Target, ethanolamine utilization protein EutP from Desulfobotulus: MPKTMKRVLLIGENGVGKTALMEALSGQRPATRRPMALEFCGPFINTPGEFLENRRFYPAIITTSADCDMVLMIQDATRISSLFPPQFATLFTRRVLGVVSRAEAPENQVERAKRFLQNAGAKEIVCWNTETGEGLGALKSLIF

Starting nanobody, numbered sequentially along its chain: EVQLVESGGGLVQAGGSLRLSCVASGIDVSTSILAWYRQPPGNERDWVATIFLDILRYADSVKGRFTVSRDNAKNTLYLQMNSLEPEDTATYYCWDMINDIWGQGTLVTVSS

The predicted pose of the binder on its target:
């Protein structure tokens, strides 16, 4: 059956701004935040960061993405490490966008976050300044 | 006690073929997320291919020449390498993404 609504899966560590991004892009608040549960808001599906922390959840992330049109992989520029394994993005059969959150951070930290996303296999990367909202327009045009 | 053991490496002439094997224990290859990597002499490990269920992915440098497959009855992952080039010279590793376990590697040398 043809799809009538675009679905977008968000993945990333806890605290990288997944909920805030989902609200900014959709204009809606997620209904409920529950540990270890998917959150839904308009076209967006937010995976708990715990699914990335425990690699046994990787199959669940990948199979959930098959029901989506797009995957966003979100990396916080201020984090010195990444939980995304190498080439994780290649397991998604859908278009993948990397998102650097807190892109107001120093340039070398933003570049480090881009390298984490590239190592994880993301080919398209957008920077999102969480203080000014810069980058949201580009994200909206790529998603919608 | 997850273990991965690669074999099948060796010396081969350019244009030749090899098949590498990765025998797994402690996991089930039919449901695992498994990958091949290679480390050329003096260089970092490079991704080669990944397999999970029906999802098969290849690095651009090996597309059309390399094929990943598995034999569930033998719990073994394979890498069929055709049209080998000197640039394919490397130690080849298999990797279990879920458990973050690497094999010890098998050396492939491609002579011109």
């Amino acid at each position: 059956m043809p799809k009538t609504m675009k679905r977008v899966l968000l993945i990333g560590e806890n605290g990288v701004g997944k909920t805030a991004l989902m609200e900014a892009l959709s204009g809606q608040r997620p209904a409920t935040r529950r540990p270890m549960a998917l959150e839904f808001c308009g076209p967006f599906i937010n995976t708990p960061g715990e699914f990335l922390e425990n690699r046994r959840f990787y199959p669940a992330i990948i199979t959930t993405s098959a029901d989506c049109d797009m995957v966003l992989m979100i990396q916080d520029a201020t984090r010195i490490s990444s939980l995304f394994p190498p080439q994780f993005a290649t397991l998604f059969t859908r278009r993948v966008l990397g998102v650097v959150s807190r892109a107001e951070a120093p340039e070398n930290q933003v570049e480090r976050a881009k390298r984490f996303l590239q190592n994880a296999g993301a080919k398209e990367i957008v920077c999102w300044n969480t203080e000014t909202g810069e980058g949201l327009g580009a994200l909206k045009s790529l998603i919608f | 006690e997850v273990q991965l053991v690669e074999s099948g490496g060796g010396l081969v002439q350019a244009g030749g073929s090899l098949r590498l094997s990765c025998v797994a224990s402690g996991i089930d290859v039919s449901t695992s997320i498994l990958a091949w990597y290679r480390q050329p002499p003096g260089n970092e490990r490079d991704w080669v291919a990944t397999i999970f269920l029906d999802i098969l992915r290849y690095a651009d440098s090996v597309k059309g020449r390399f094929t990943v497959s598995r034999d569930n009855a033998k719990n073994t992952l394979y890498l069929q390498m055709n049209s080998l080039e000197p640039e394919d010279t490397a130690t080849y590793y298999c990797w279990d993404m879920i458990n973050d376990i690497w094999g010890q590697g098998t050396l492939v040398t491609v002579s011109s």

All structures and binding outcomes here were computed, not measured in an assay.

With I to L at position 98, in CDR3, the binder was predicted to hold the target much as before. Isoleucine had rested against target R55, R56 and P59, whereas leucine lay against Y58 and P59. The swap apparently traded one patch of a helix for another, and the starting design remained the reference, the best design so far.

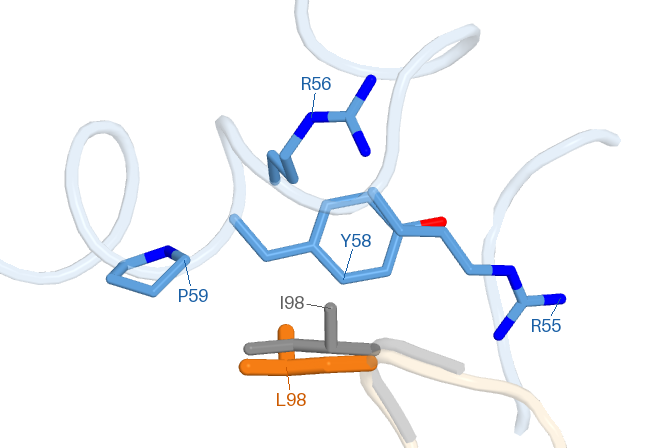
I to L at position 98, with the old side chain gray, the new one orange, and target R55, R56, Y58 and P59 blue. These views use one predicted model apiece and draw its polar contacts as dashes; the text follows the consensus of the predictions, so the two can differ.

Changing I to D at position 98 reduced predicted target engagement. Aspartate formed a salt bridge with target R55 but gave up R56 and P59, and the binder shifted, rearranging contacts elsewhere. The charge pair seemingly could not make up for the lost hydrophobic packing.

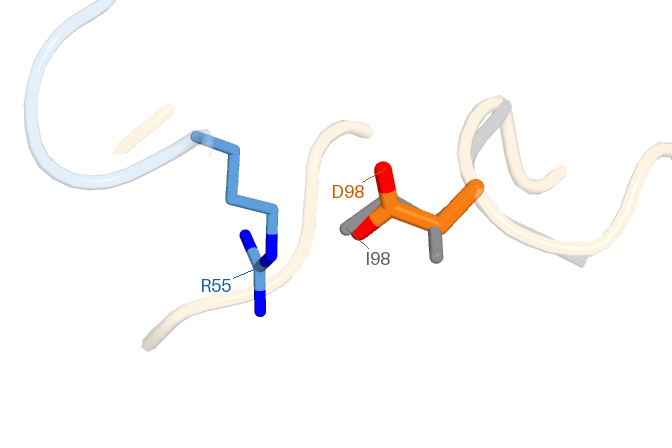
I to D at position 98 beside target R55, with the old binder laid onto the new pose.

Carrying F to Y at position 52, in CDR2, the binder improved in predicted binding. The ring kept target I62 and exchanged P59 for L91, while binder I33 lost its packing on target P59 and binder T50 loosened from target L91. No hydrogen bond appeared for the added hydroxyl, so the contacts did not clearly explain the gain. This mutant became the reference.

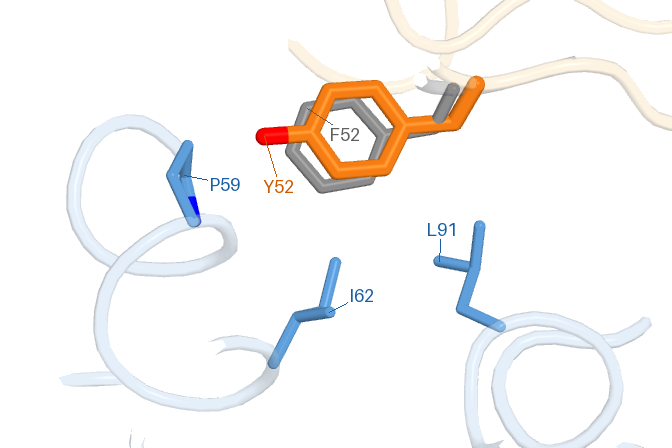
F to Y at position 52, with target P59, I62 and L91.

The mutation I to Y at position 33, in CDR1, strongly disfavored predicted binding. Isoleucine had sat against target L91, but with tyrosine the binder could not be placed reliably. The site probably required a particular side-chain shape that the ring could not supply.

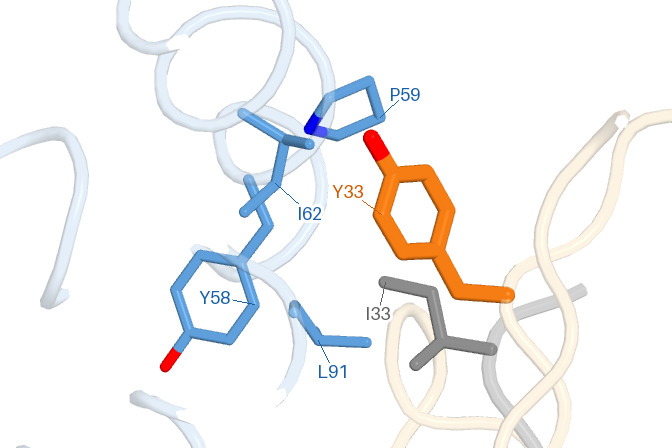
I to Y at position 33, with target Y58, P59, I62 and L91.

With I to S at position 98, the binder was expected to bind far less avidly. Isoleucine had covered target R55, R56 and P59, and the serine mutant gave no dependable pose. A small polar residue presumably offered neither the nonpolar surface of isoleucine or leucine nor the partial compensation of aspartate's salt bridge.

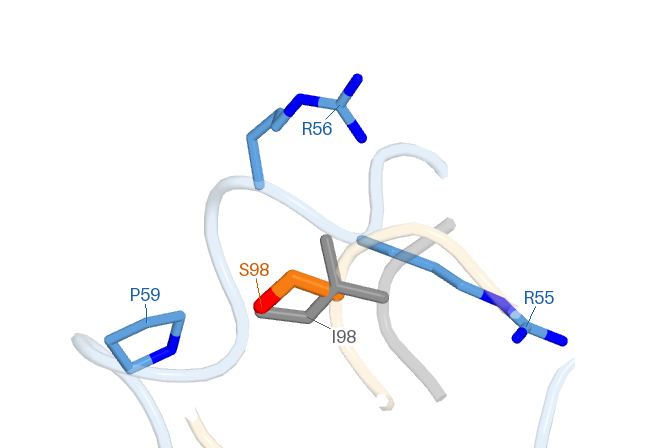
I to S at position 98, with target R55, R56 and P59.

Changing M to L at position 97, in CDR3, lowered computed engagement relative to the reference. Leucine preserved the backbone hydrogen bond to target R55 and the packing against Y58 and P85, but lost L91. Methionine's longer, more flexible chain likely spanned this hydrophobic patch better.

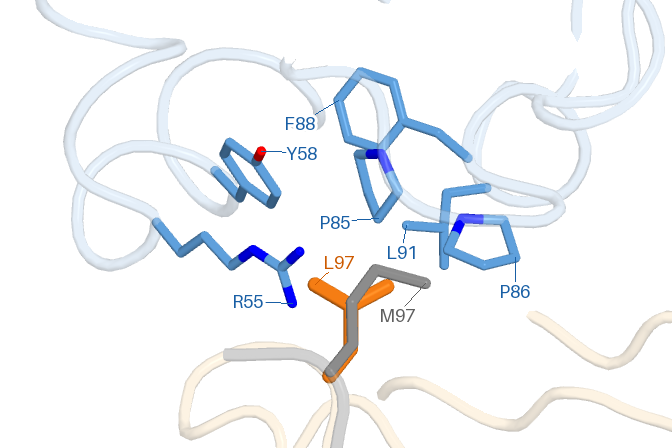
M to L at position 97, with target R55, Y58, P85, P86, F88 and L91.

Carrying R to I at position 57, in CDR2, the binder was impaired in modelled binding. Isoleucine still leaned on target T90 but could not reproduce arginine's hydrogen bond to that residue's backbone. A salt bridge appeared between binder D100 and target R55, yet the missing donor seemed to matter more.

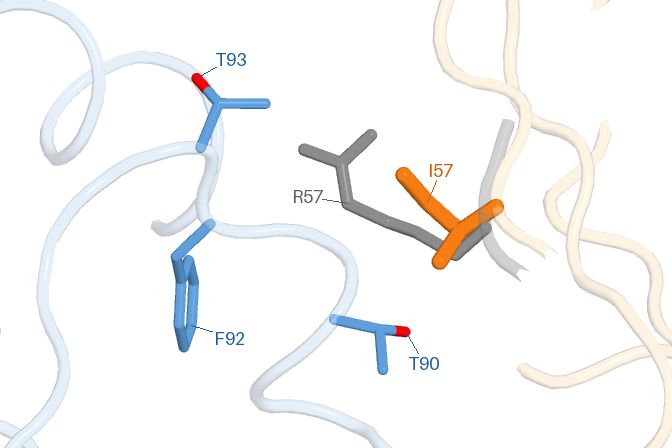
R to I at position 57, with target T90, F92 and T93.

The mutation T to V at position 50, in CDR2, had a neutral influence on predicted binding. Threonine had only grazed target T90 and L91, and the similarly sized valine settled against L91. That closer packing brought no evident benefit, so the reference kept threonine.

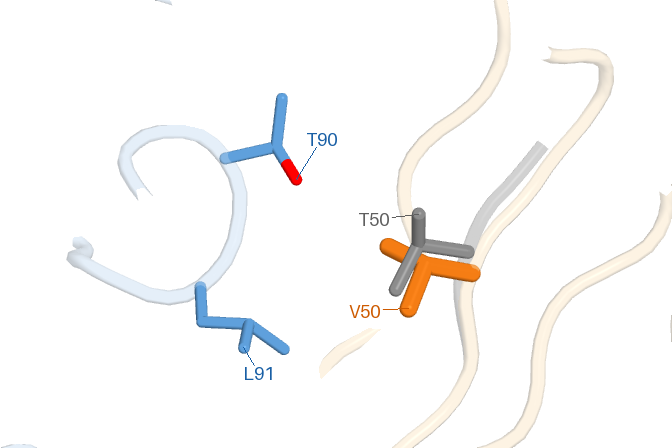
T to V at position 50, with target T90 and L91.

With Y to V at position 52, the binder was predicted to bind much more weakly. Tyrosine had lain across target I62 and L91, whereas valine yielded no trustworthy model of the complex. Since phenylalanine had also served here, the reach and broad face of an aromatic ring were probably needed.

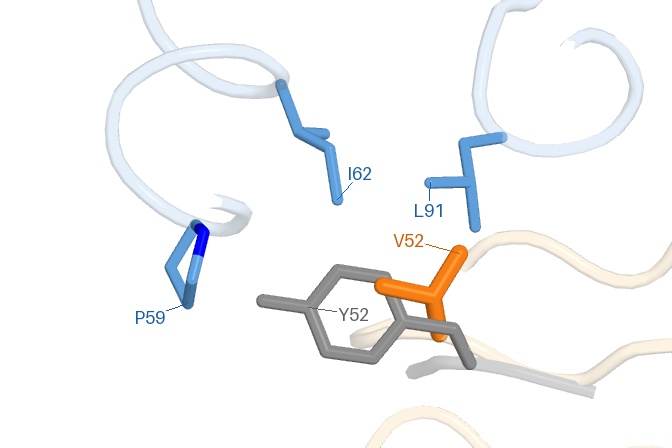
Y to V at position 52, with target P59, I62 and L91.

Changing I to L at position 33 sharply reduced predicted engagement. Isoleucine had contacted target L91, and no convincing pose emerged with leucine. The two have the same size and similar hydrophobicity, which pointed to the position of the branch as important.

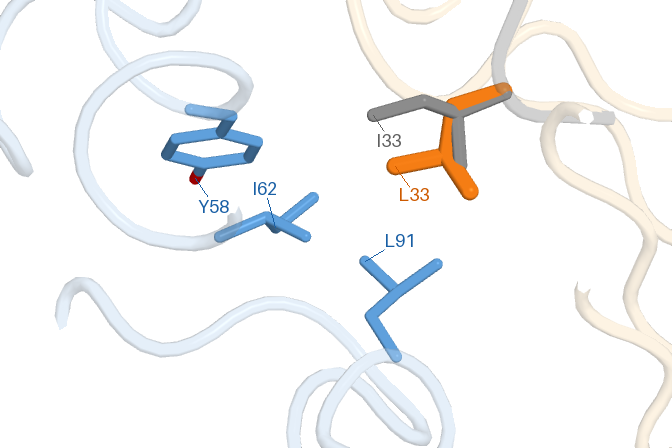
I to L at position 33, with the mutant laid onto the earlier design's pose beside target Y58, I62 and L91.

Carrying R to K at position 57, the binder surpassed the reference in computed binding. Lysine retained both the packing on target T90 and the hydrogen bond to its backbone, and also bonded to the backbone of target F92. Elsewhere, binder T50 gained a hydrogen bond to target T90, while binder I98 and D100 lost their packing on target P59 and R55, respectively. The compact ammonium group may have fitted this loop's carbonyls better than arginine's broad guanidinium. The mutant, now holding Y52 and K57, became the reference.

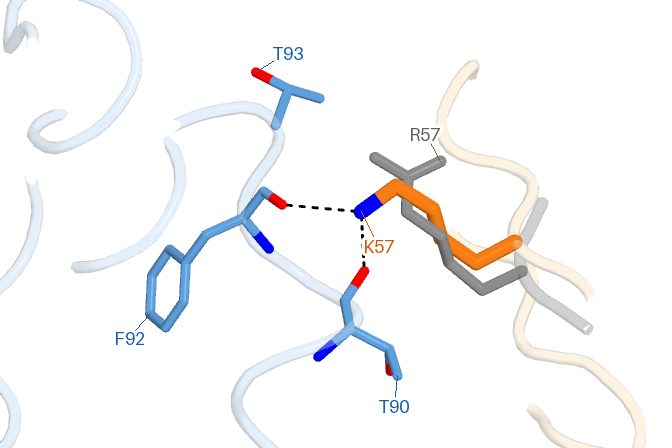
R to K at position 57, with target T90, F92 and T93.

The mutation L to I at position 56, in CDR2, neither favored nor disfavored predicted binding. Neither side chain made lasting contact with the target, and leucine stayed.

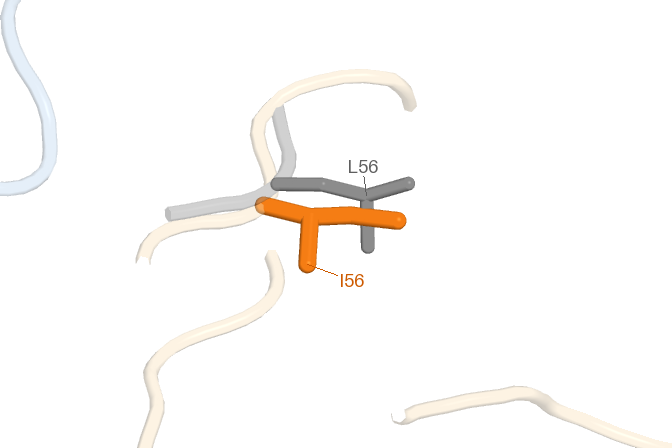
L to I at position 56, with no target residue near enough to draw.

With I to V at position 33, the binder was expected to hold the target far less tightly. In this reference, isoleucine touched both target Y58 and L91, but valine reached only L91. New contacts from binder I55 to target T93 and binder I98 to target Y58 did not compensate. Isoleucine's length thus appeared to matter as well as its branching.

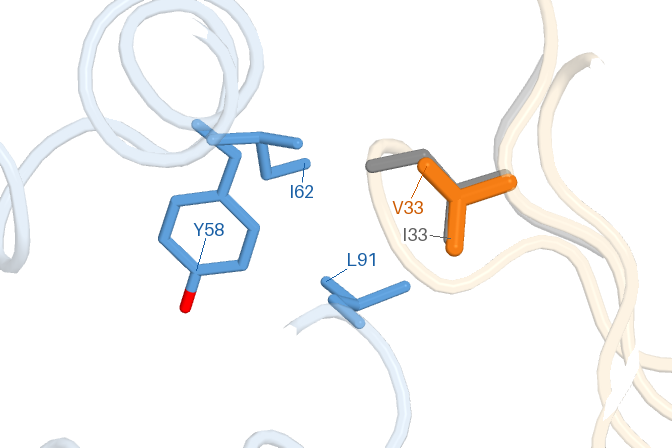
I to V at position 33, with target Y58, I62 and L91.

Changing D to S at position 28, in CDR1, left modelled engagement comparable to the reference. Neither residue met the target consistently. Binder I55 picked up a contact with target L91 to no apparent advantage, and the mutation was not kept.

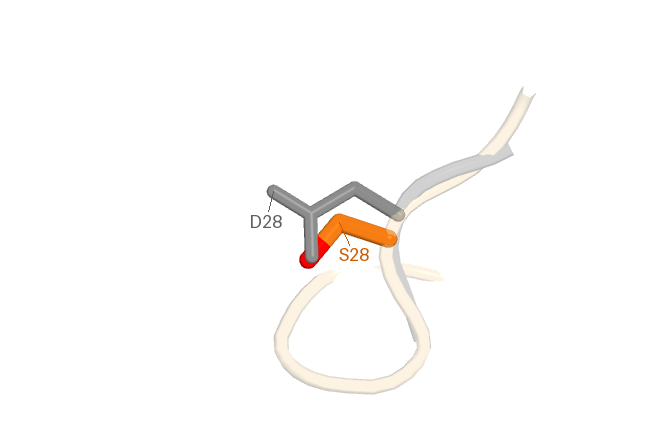
D to S at position 28, with no target residue near enough to draw.

Carrying L to K at position 53, in CDR2, the binder was essentially unchanged in predicted binding. The position had no stable contact with the target before or after, which probably explained why it tolerated a charge. The reference retained leucine.

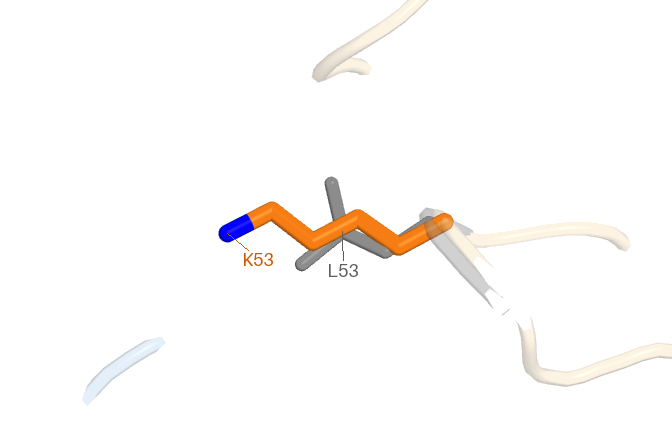
L to K at position 53, with no target residue near enough to draw.

The mutation T to A at position 50 heavily disfavored computed binding. Threonine's hydrogen bond to target T90 disappeared, and alanine merely brushed L91. Binder K57 also lost its bond to the backbone of target T90, and binder I33 moved from target Y58 to P59. A new salt bridge from binder D100 to target R55 did not offset this. Because valine had been tolerated before K57 was introduced, lost bulk may have contributed along with the lost hydroxyl.

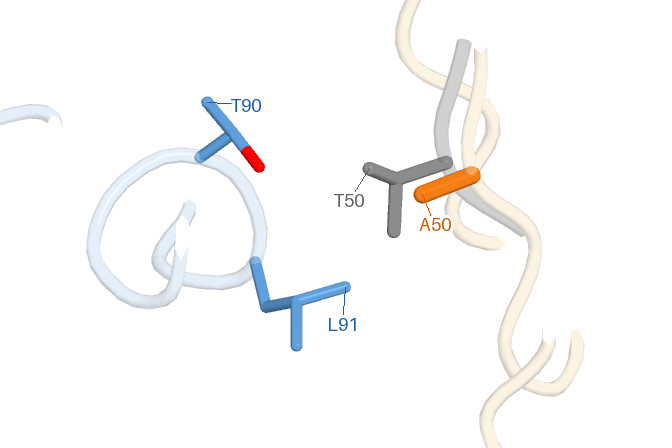
T to A at position 50, with target T90 and L91.

With I to F at position 33, the binder was predicted to bind far less avidly. Isoleucine had fitted against target Y58 and L91, while phenylalanine left the pose unresolved. Tyrosine had behaved alike, suggesting that the ring itself was unsuitable, with or without a hydroxyl.

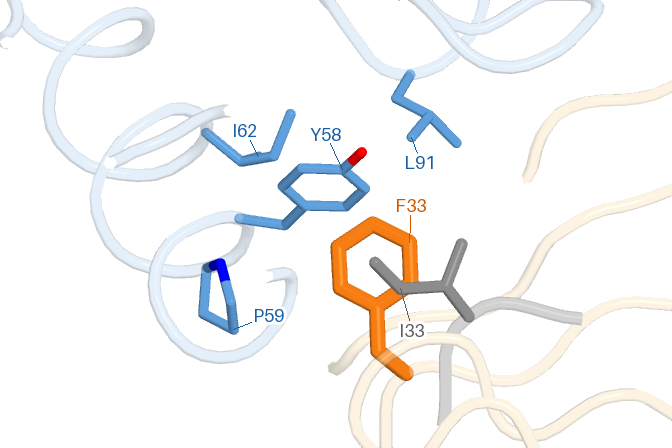
I to F at position 33, with target Y58, P59, I62 and L91.

The best design overall carried F to Y at position 52 and R to K at position 57. Its predicted binding was far better than that of the starting nanobody, although its interface was modelled with only moderate confidence.

Final sequence: EVQLVESGGGLVQAGGSLRLSCVASGIDVSTSILAWYRQPPGNERDWVATIYLDILKYADSVKGRFTVSRDNAKNTLYLQMNSLEPEDTATYYCWDMINDIWGQGTLVTVSS

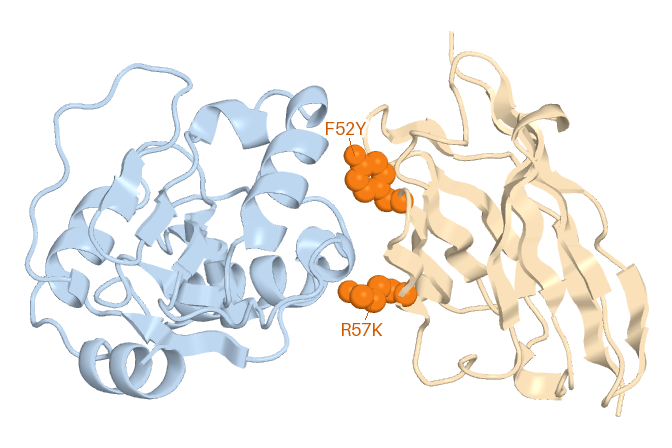
The whole final complex, with the target pale blue, the binder pale orange, and the mutated side chains Y52 and K57 as orange spheres.

The predictions favored closely fitted nonpolar side chains against the helical surface around target Y58, I62 and L91. On the binder, that meant isoleucine at 33, an aromatic ring at 52, preferably tyrosine, methionine at 97, and isoleucine or leucine at 98. Beside this patch, they favored lysine at 57, donating hydrogen bonds to the backbone of target T90 and F92, and a residue of threonine's size at 50, where the hydroxyl bonded to target T90. Binder W47 lay against target Q87 and T90, and binder W95 against target P86, but neither tryptophan was varied.

The predictions argued against reshaping binder position 33, shrinking 50 or 52, removing the donor at 57, shortening the reach of 97, or placing a small polar or acidic residue at 98. Salt bridges to target R55 never made up for such losses, and the mutations at 28, 53 and 56, which lacked persistent target contacts, made little difference.